The target was a phage transcriptional regulator of the ArpU family from Lactobacillus, possibly a single domain of the full protein. Its binding site spanned two helical segments and a glycine-containing loop, and the starting binder was a 77-residue helical minibinder.

Target sequence: MERKDVNEFLKKDFWGYMYDGGIHPGKLTGASFDLAPSGHSNINTTEKSYVEILSKAERAEYLALTILRAIKECTNLTYHGKHRAILEAYYIENLNNSQVRLKVGMTDAEYKPAKKAALIEFIKRYDYWREARDCPELPELFYPQKTKKHPKAIEK

Starting binder: MKELLDFLIENAPTERAKKYLKALKEALERGDERAARKLFRVIYYIADNFLKNGDEEEKAWAKSFKELLGMWEEMVQ

Predicted complex (target, then binder):
Amino acid sequence: MERKDVNEFLKKDFWGYMYDGGIHPGKLTGASFDLAPSGHSNINTTEKSYVEILSKAERAEYLALTILRAIKECTNLTYHGKHRAILEAYYIENLNNSQVRLKVGMTDAEYKPAKKAALIEFIKRYDYWREARDCPELPELFYPQKTKKHPKAIEK
Amino acid sequence: MKELLDFLIENAPTERAKKYLKALKEALERGDERAARKLFRVIYYIADNFLKNGDEEEKAWAKSFKELLGMWEEMVQ
Repeated sequence: MERKDVNEFLKKDFWGYMYDGGIHPGKLTGASFDLAPSGHSNINTTEKSYVEILSKAERAEYLALTILRAIKECTNLTYHGKHRAILEAYYIENLNNSQVRLKVGMTDAEYKPAKKAALIEFIKRYDYWREARDCPELPELFYPQKTKKHPKAIEK
Repeated sequence: MKELLDFLIENAPTERAKKYLKALKEALERGDERAARKLFRVIYYIADNFLKNGDEEEKAWAKSFKELLGMWEEMVQ
């Protein structure tokens, strides 16, 4: 199974699961929805449109909550770089790097290594929960290891 | 509520919105409150996307869906 870039995963796949699972970060105004997590449904009927749609939505929610748990469990200690705060601000709140840096109170020199460390910690917690919650649909993730080089895919 | 739901199904701006509303109608007819609640959550996110990024017809549809949701919330108290 091919590994996926953690940054791309958190920007695209994660939000796809949130969308398909009905998890809206802004919270539903005036809604009294229960946000109870749902595992696999015991739906085994032959009524395909209703059952299949519900089952897919429940599974997508389960996957999204697994990813969210890995984010929420990252360290938030101030002098370790506030990993959870960085990940939440950048990948959930969609702030740009300058906005995230200001929010967590870091210089440029402090922020870049802290974000890298946050993503590396996320991968470790993600790997744990992916296995513990039986999520084979979720890919293995990697952090690009090269520094100080231009991306090869955009070479003209 | 049924009439508004049927109107929303007939006038759904995308195939996905229509498919999910048909599933919601079936869940409501069966009295499956858990399924209905889940489907409302997913369709709400679809409607929110229409409100942010949709054309005027999609936005109007999304506002009508939120009316349906409000009616349902009053019923399940």

Binder helix 2 lay against target Y19, D20, E47, Y50 and I53. Helix 3 ran from target L54, A57, E58 and E61 to the G22–H24 loop. All structures were computed, and changes in binding reflect a model's assessment of each interface rather than measurements. Each trial altered the running best, and its mutations were carried forward only if predicted binding improved.

## Trial 1: Y45L and D48A

Binder Y45, which rested on target M18, Y19 and G22–H24, became leucine, and D48, hydrogen bonded to target H24, became alanine. So edited, the binder was predicted to bind about as strongly. L45 reached only target Y19 and G22, and A48 had no stable partner. New hydrogen bonds from binder R30 and R41 may have offset the losses.

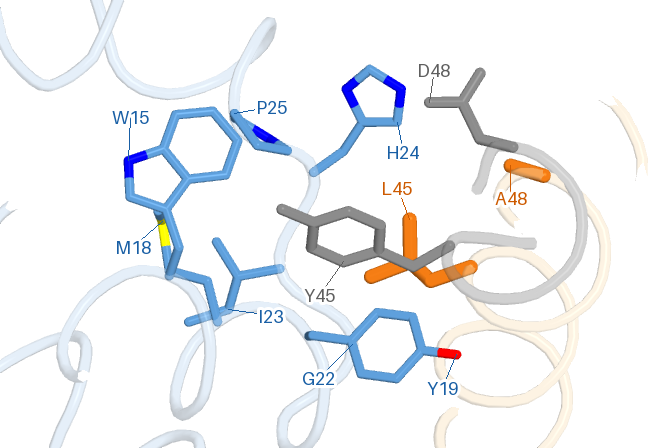
Y45L and D48A beside target Y19 and G22–H24, with old side chains in gray, new ones in orange and target residues in blue. Throughout, dashed lines are the polar contacts of just the one model drawn; some don't hold up in repeat predictions, and the text doesn't count them.

## Trial 2: D48E

Binder D48, which packed and hydrogen bonded against target H24, was lengthened to glutamate. For this variant, computed affinity held roughly steady. E48 kept no lasting contact, suggesting that the original hydrogen bond contributed little.

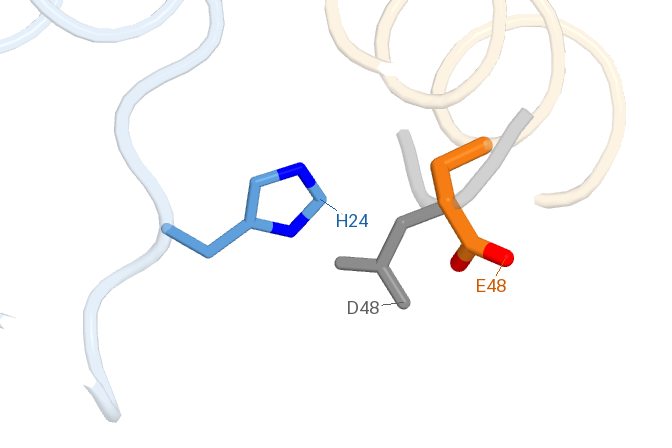
D48E beside target H24.

## Trial 3: R41E

Binder R41, in helix 3, lay against target L35, and glutamate reversed its charge. Following this mutation, the binder was expected to bind more tightly, and it became the running best. E41 only grazed target G22, and binder R30 lost its packing on target Y50. These contacts did not explain the gain.

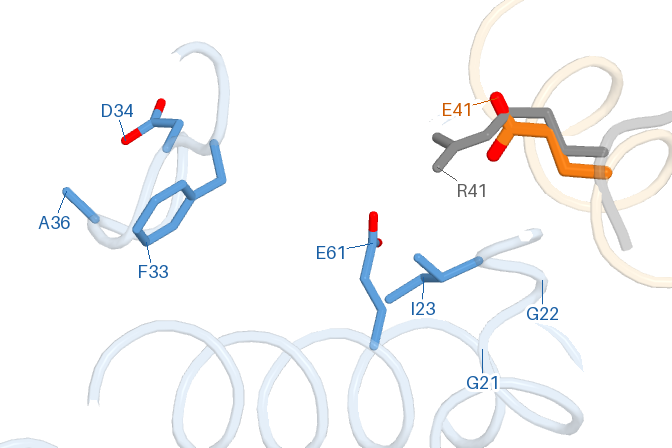
R41E with target G21–I23, F33, D34, A36 and E61.

## Trial 4: R34L, A35N and Y44S

Three helix 3 residues changed: R34, which brushed target H40 and S41; A35, which packed on target Y50 and L54; and Y44, which now rested on target H24. The predicted effect, judged against the running best, was a large reduction in binding. No reliable bound arrangement emerged. Placing polar side chains at two packing positions may have been costly, although no mutation could be singled out.

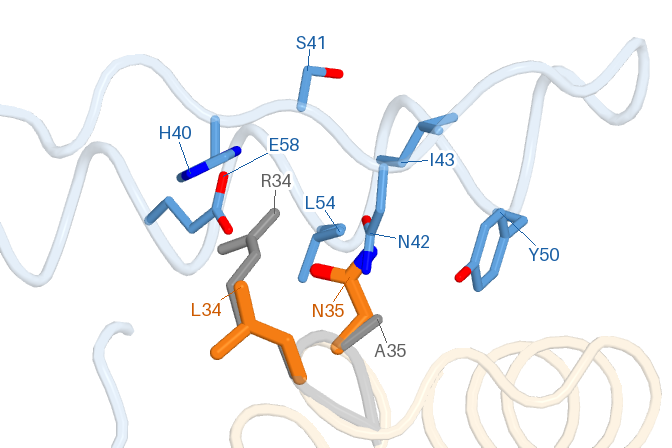
A35N and R34L near target H40, S41, Y50 and L54, with the variant laid onto the earlier design's pose.

## Trial 5: E26D, A35M and E41K

Binder E26, against target E47 and Y50, was shortened to aspartate. A35, on target Y50 and L54, grew to methionine, and E41, at the edge of target G22, became lysine. Bearing these substitutions, the binder was modelled as binding far less strongly, and it could not be placed with confidence. Methionine may have crowded the space that alanine fitted, but the restored positive charge at 41 and the shorter acid at 26 were also possible causes.

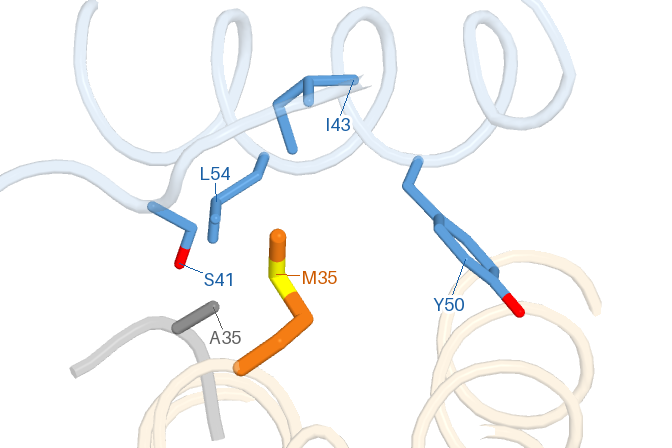
A35M among target S41, I43, Y50 and L54.

## Trial 6: R16S

Binder R16, in helix 2, packed on target Y19 and formed a salt bridge with target D20 before its replacement by serine. In the model, this appeared to leave the binder much worse at binding, with no dependable pose. Serine is short and uncharged, so loss of the salt bridge was a likely cause.

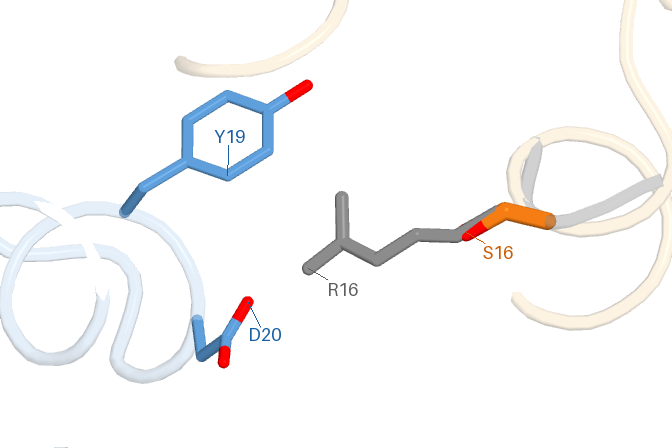
R16S near target Y19 and D20, with the variant laid onto the earlier design's pose.

## Trial 7: E26V

Binder E26 packed on target Y50 and E47, bringing two negative charges close together. With valine in its place, the binder was predicted to bind far more strongly, and the mutation was carried forward.

V26 kept both packing contacts, probably relieving repulsion while offering a nonpolar surface to the tyrosine ring. The pose also shifted. Binder E41 gained packing and a backbone hydrogen bond to target H24, and V42 reached target G21, while R16, K19 and K38 each lost a packing contact.

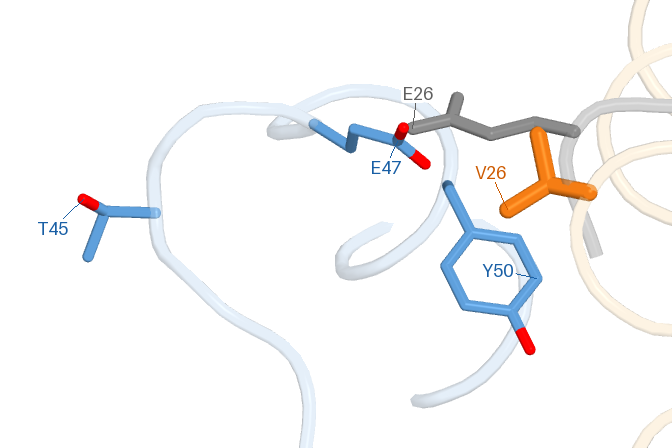
E26V beside target T45, E47 and Y50.

## Trial 8: R34E and L39I

Binder R34, which skimmed target S38, became glutamate, and L39, loosely touching target Y50, I53 and L54, became isoleucine. Computed affinity declined sharply. E34 only brushed target G39, and I39 only target Y50. Such light contacts explained little, although the added negative charge or isoleucine's different branching could have disturbed the fit.

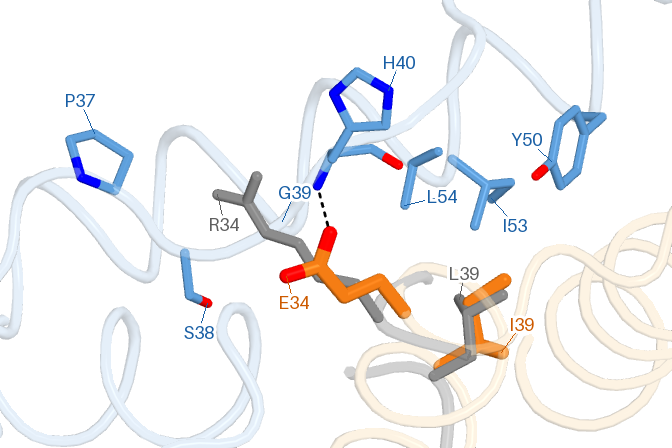
L39I and R34E near target P37–H40, Y50, I53 and L54.

## Trial 9: D48Y

Binder D48, by now without a stable partner, was replaced by tyrosine. The binder was then expected to bind less tightly. Y48 packed on target P25, and binder R16 and K19 regained contacts, but E41 lost its hold on target H24 and V42 left target G21. The ring may have drawn the binder away from the fit gained with E26V.

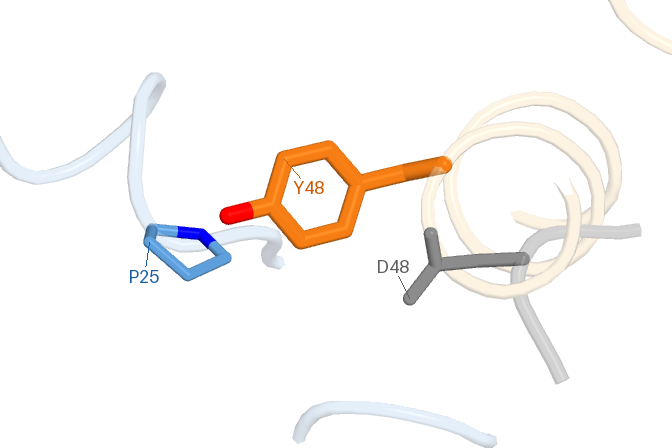
D48Y beside target P25.

## Trial 10: A17L and Y45W

Binder A17, which made no persistent target contact, became leucine. Y45, which covered target Y19 and G22–H24 and hydrogen bonded to the I23 backbone, became tryptophan. The predicted effect was a reduction in binding. W45 preserved those contacts and added target W15, while L17 remained off the interface. The contacts did not account for the decline, which could have arisen from either mutation.

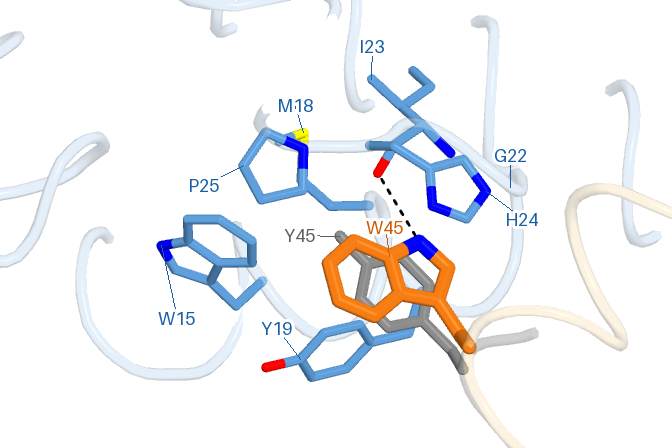
Y45W among target W15, M18, Y19 and G22–P25.

## Trial 11: Y44L, Y45W and D48Y

This trial changed binder Y44, which lay on target H24; Y45, which spanned target Y19 and G22–H24; and D48, which had no steady partner. With these substitutions, the binder was modelled as binding more strongly, and all three entered the running best.

L44, W45 and Y48 all packed on target H24. W45 also hydrogen bonded to it, reached target W15 and retained the bond to the I23 backbone. Since Y45W and D48Y had each appeared in a poorer variant, the benefit probably depended on context. The smaller leucine may have let both rings settle around the histidine.

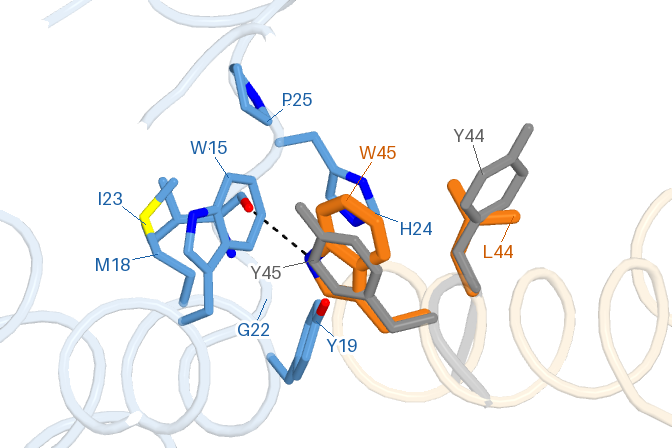
Y45W and Y44L with target W15, Y19 and G22–P25.

## Trial 12: L44T

Binder L44, packed against target H24, became threonine. This appeared to leave the modelled binder much worse at binding. T44 still touched the histidine, but binder E41 no longer packed on it, and R30 and R34 lost contacts with target T45 and G39. The shorter, more polar side chain probably supported the histidine less well.

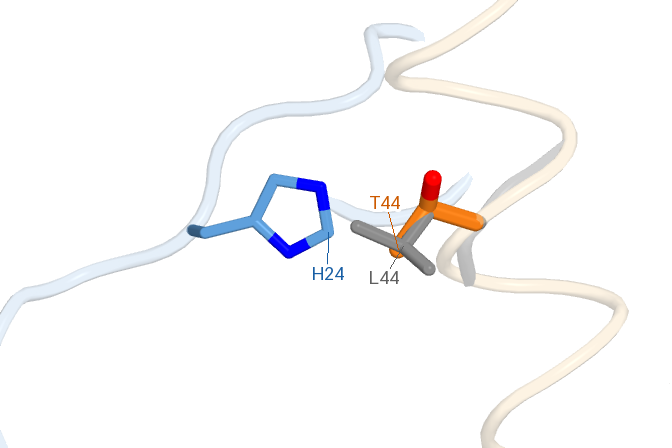
L44T beside target H24, with the old binder laid onto the new pose.

## Trial 13: L44I and W45Q

Binder L44, on target H24, became isoleucine, and W45, spread across target W15, Y19 and G22–H24, became glutamine. The edited binder was predicted to bind far less strongly. Q45 retained target Y19, G22 and the I23 backbone bond, but positions 41, 44 and 45 all lost target H24. Uncovering the histidine was a plausible cause, with each mutation's share unresolved.

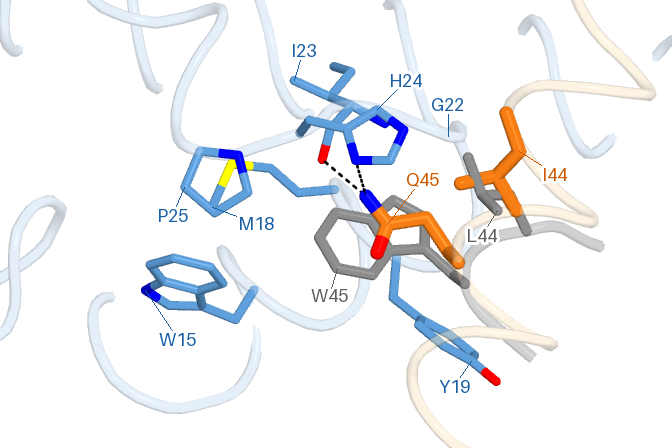
W45Q and L44I near target W15, Y19 and G22–P25.

## Trial 14: K38T and W45Y

Binder K38 packed on target A57, formed a salt bridge with E61 and hydrogen bonded to the G21 backbone. It became threonine, while W45, on target W15, Y19 and G22–H24, reverted to tyrosine. Computed affinity remained about the same.

T38 kept only target A57. Y45 traded target W15 for M18 and lacked the hydrogen bond to H24, although binder E41 gained one. In this combination, neither tryptophan nor the lysine's polar contacts seemed essential.

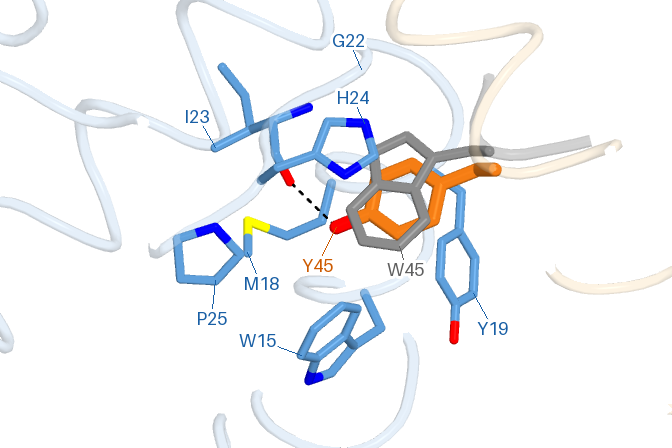
W45Y among target W15, M18, Y19 and G22–P25.

## Trial 15: K19E

Binder K19, in helix 2, lay against target I53 and was exchanged for glutamate. The binder was expected to bind about as tightly as the running best. E19 made only glancing contact with target S49 and I53, suggesting a peripheral position that tolerated either charge.

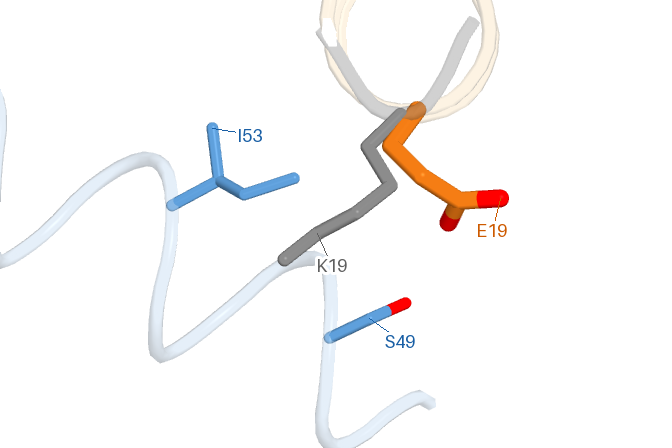
K19E near target S49 and I53.

## Trial 16: L44Q

Binder L44, resting on target H24, was replaced by glutamine. The predicted effect was a large reduction in binding. Q44 found no stable partner, and binder R30, R34 and E41 lost the same contacts as with L44T. Together, these two single mutations suggested that the position needed a sizeable nonpolar side chain.

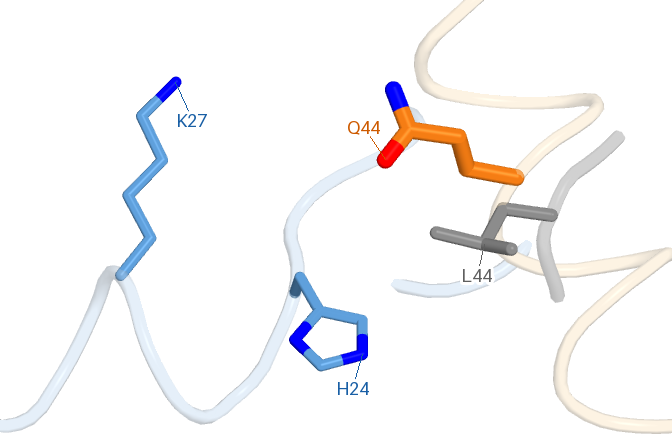
L44Q near target H24 and K27.

## Trial 17: R30Y and L39Y

Tyrosines replaced binder R30, which hydrogen bonded to target T45 and packed on T45 and Y50, and L39, which lightly touched target Y50, I53 and L54. Bearing both, the binder was modelled as binding far less strongly.

Y39 packed on all three of its neighbours and hydrogen bonded to the target Y50 and L54 backbones. However, Y30 kept only its packing on target T45, and binder E41 stopped packing on target H24. The bulkier residue at 39 may have disturbed the fit, or losing the arginine may have outweighed the new contacts.

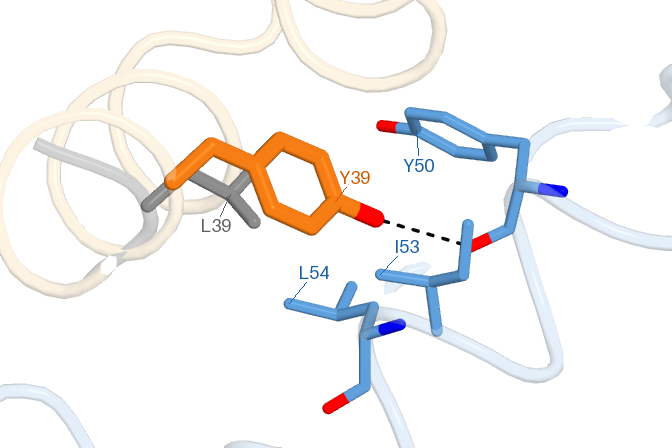
L39Y against target Y50, I53 and L54.

## Trial 18: K38L and E41N

Binder K38, which engaged target G21, A57 and E61, became leucine. E41, which packed on target G22 and H24 and bonded to H24 through its backbone, became asparagine. In the model, the pair appeared to leave the binder better at binding, and both were retained.

L38 gave up the lysine's polar bonds but packed along target A57, E58 and E61, whose side chains offer nonpolar carbon as well as charge. N41 preserved the glutamate's contacts and added a hydrogen bond to target K27. Either change could have supplied the gain.

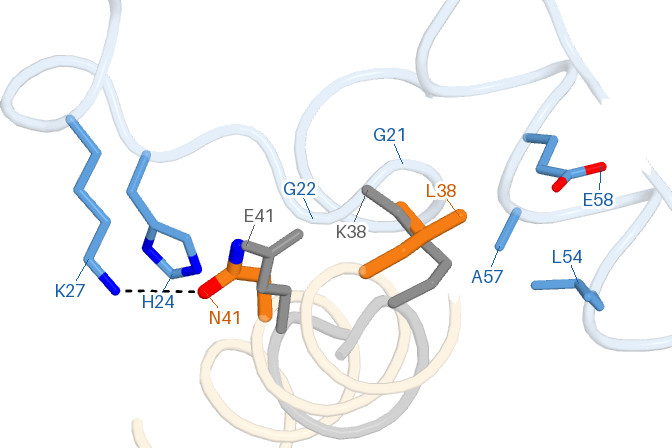
K38L and E41N with target G21, G22, H24, K27, A57 and E58.

## The resulting design and the target's preferences

The best design overall came from trial 18 and differed from the start by E26V, K38L, R41N, Y44L, Y45W and D48Y. Its interface was modelled with confidence, and its predicted binding was far stronger than that of the starting binder.

Final binder: MKELLDFLIENAPTERAKKYLKALKVALERGDERAARLLFNVILWIAYNFLKNGDEEEKAWAKSFKELLGMWEEMVQ

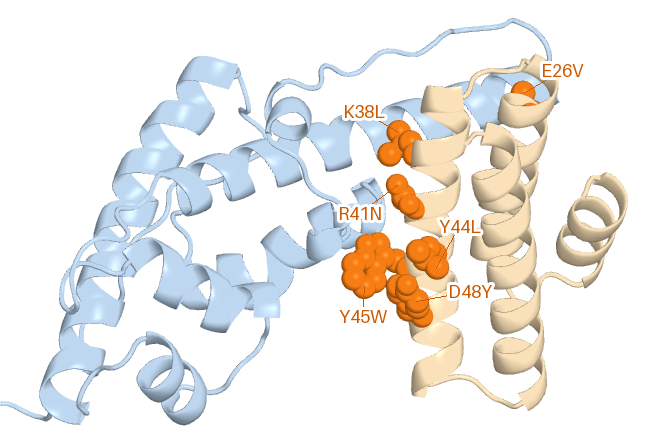
The final complex, with the target in pale blue, the binder in pale orange and side chains differing from the start as orange spheres.

On helix 2, the predictions favored arginine at binder position 16, opposite target D20, and valine at 26, against target Y50 and away from any charge conflict with E47. On helix 3, they favored enclosing target H24 with leucine at 44 and tryptophan or tyrosine at 45. Tyrosine at 48 suited the site only in company with the changes at 44 and 45. Leucine at 38, along the target helix, and asparagine at 41, facing target K27, were favored as a pair. Position 19 accepted either charge.

The predictions argued against an acid at 26, serine at 16 and polar residues at 44, and arginine at 41 fared worse than glutamate. They also favored retaining binder R30, R34, A35 and L39, near the target helix bearing Y50, L54 and E58, although these positions were only ever changed in combination.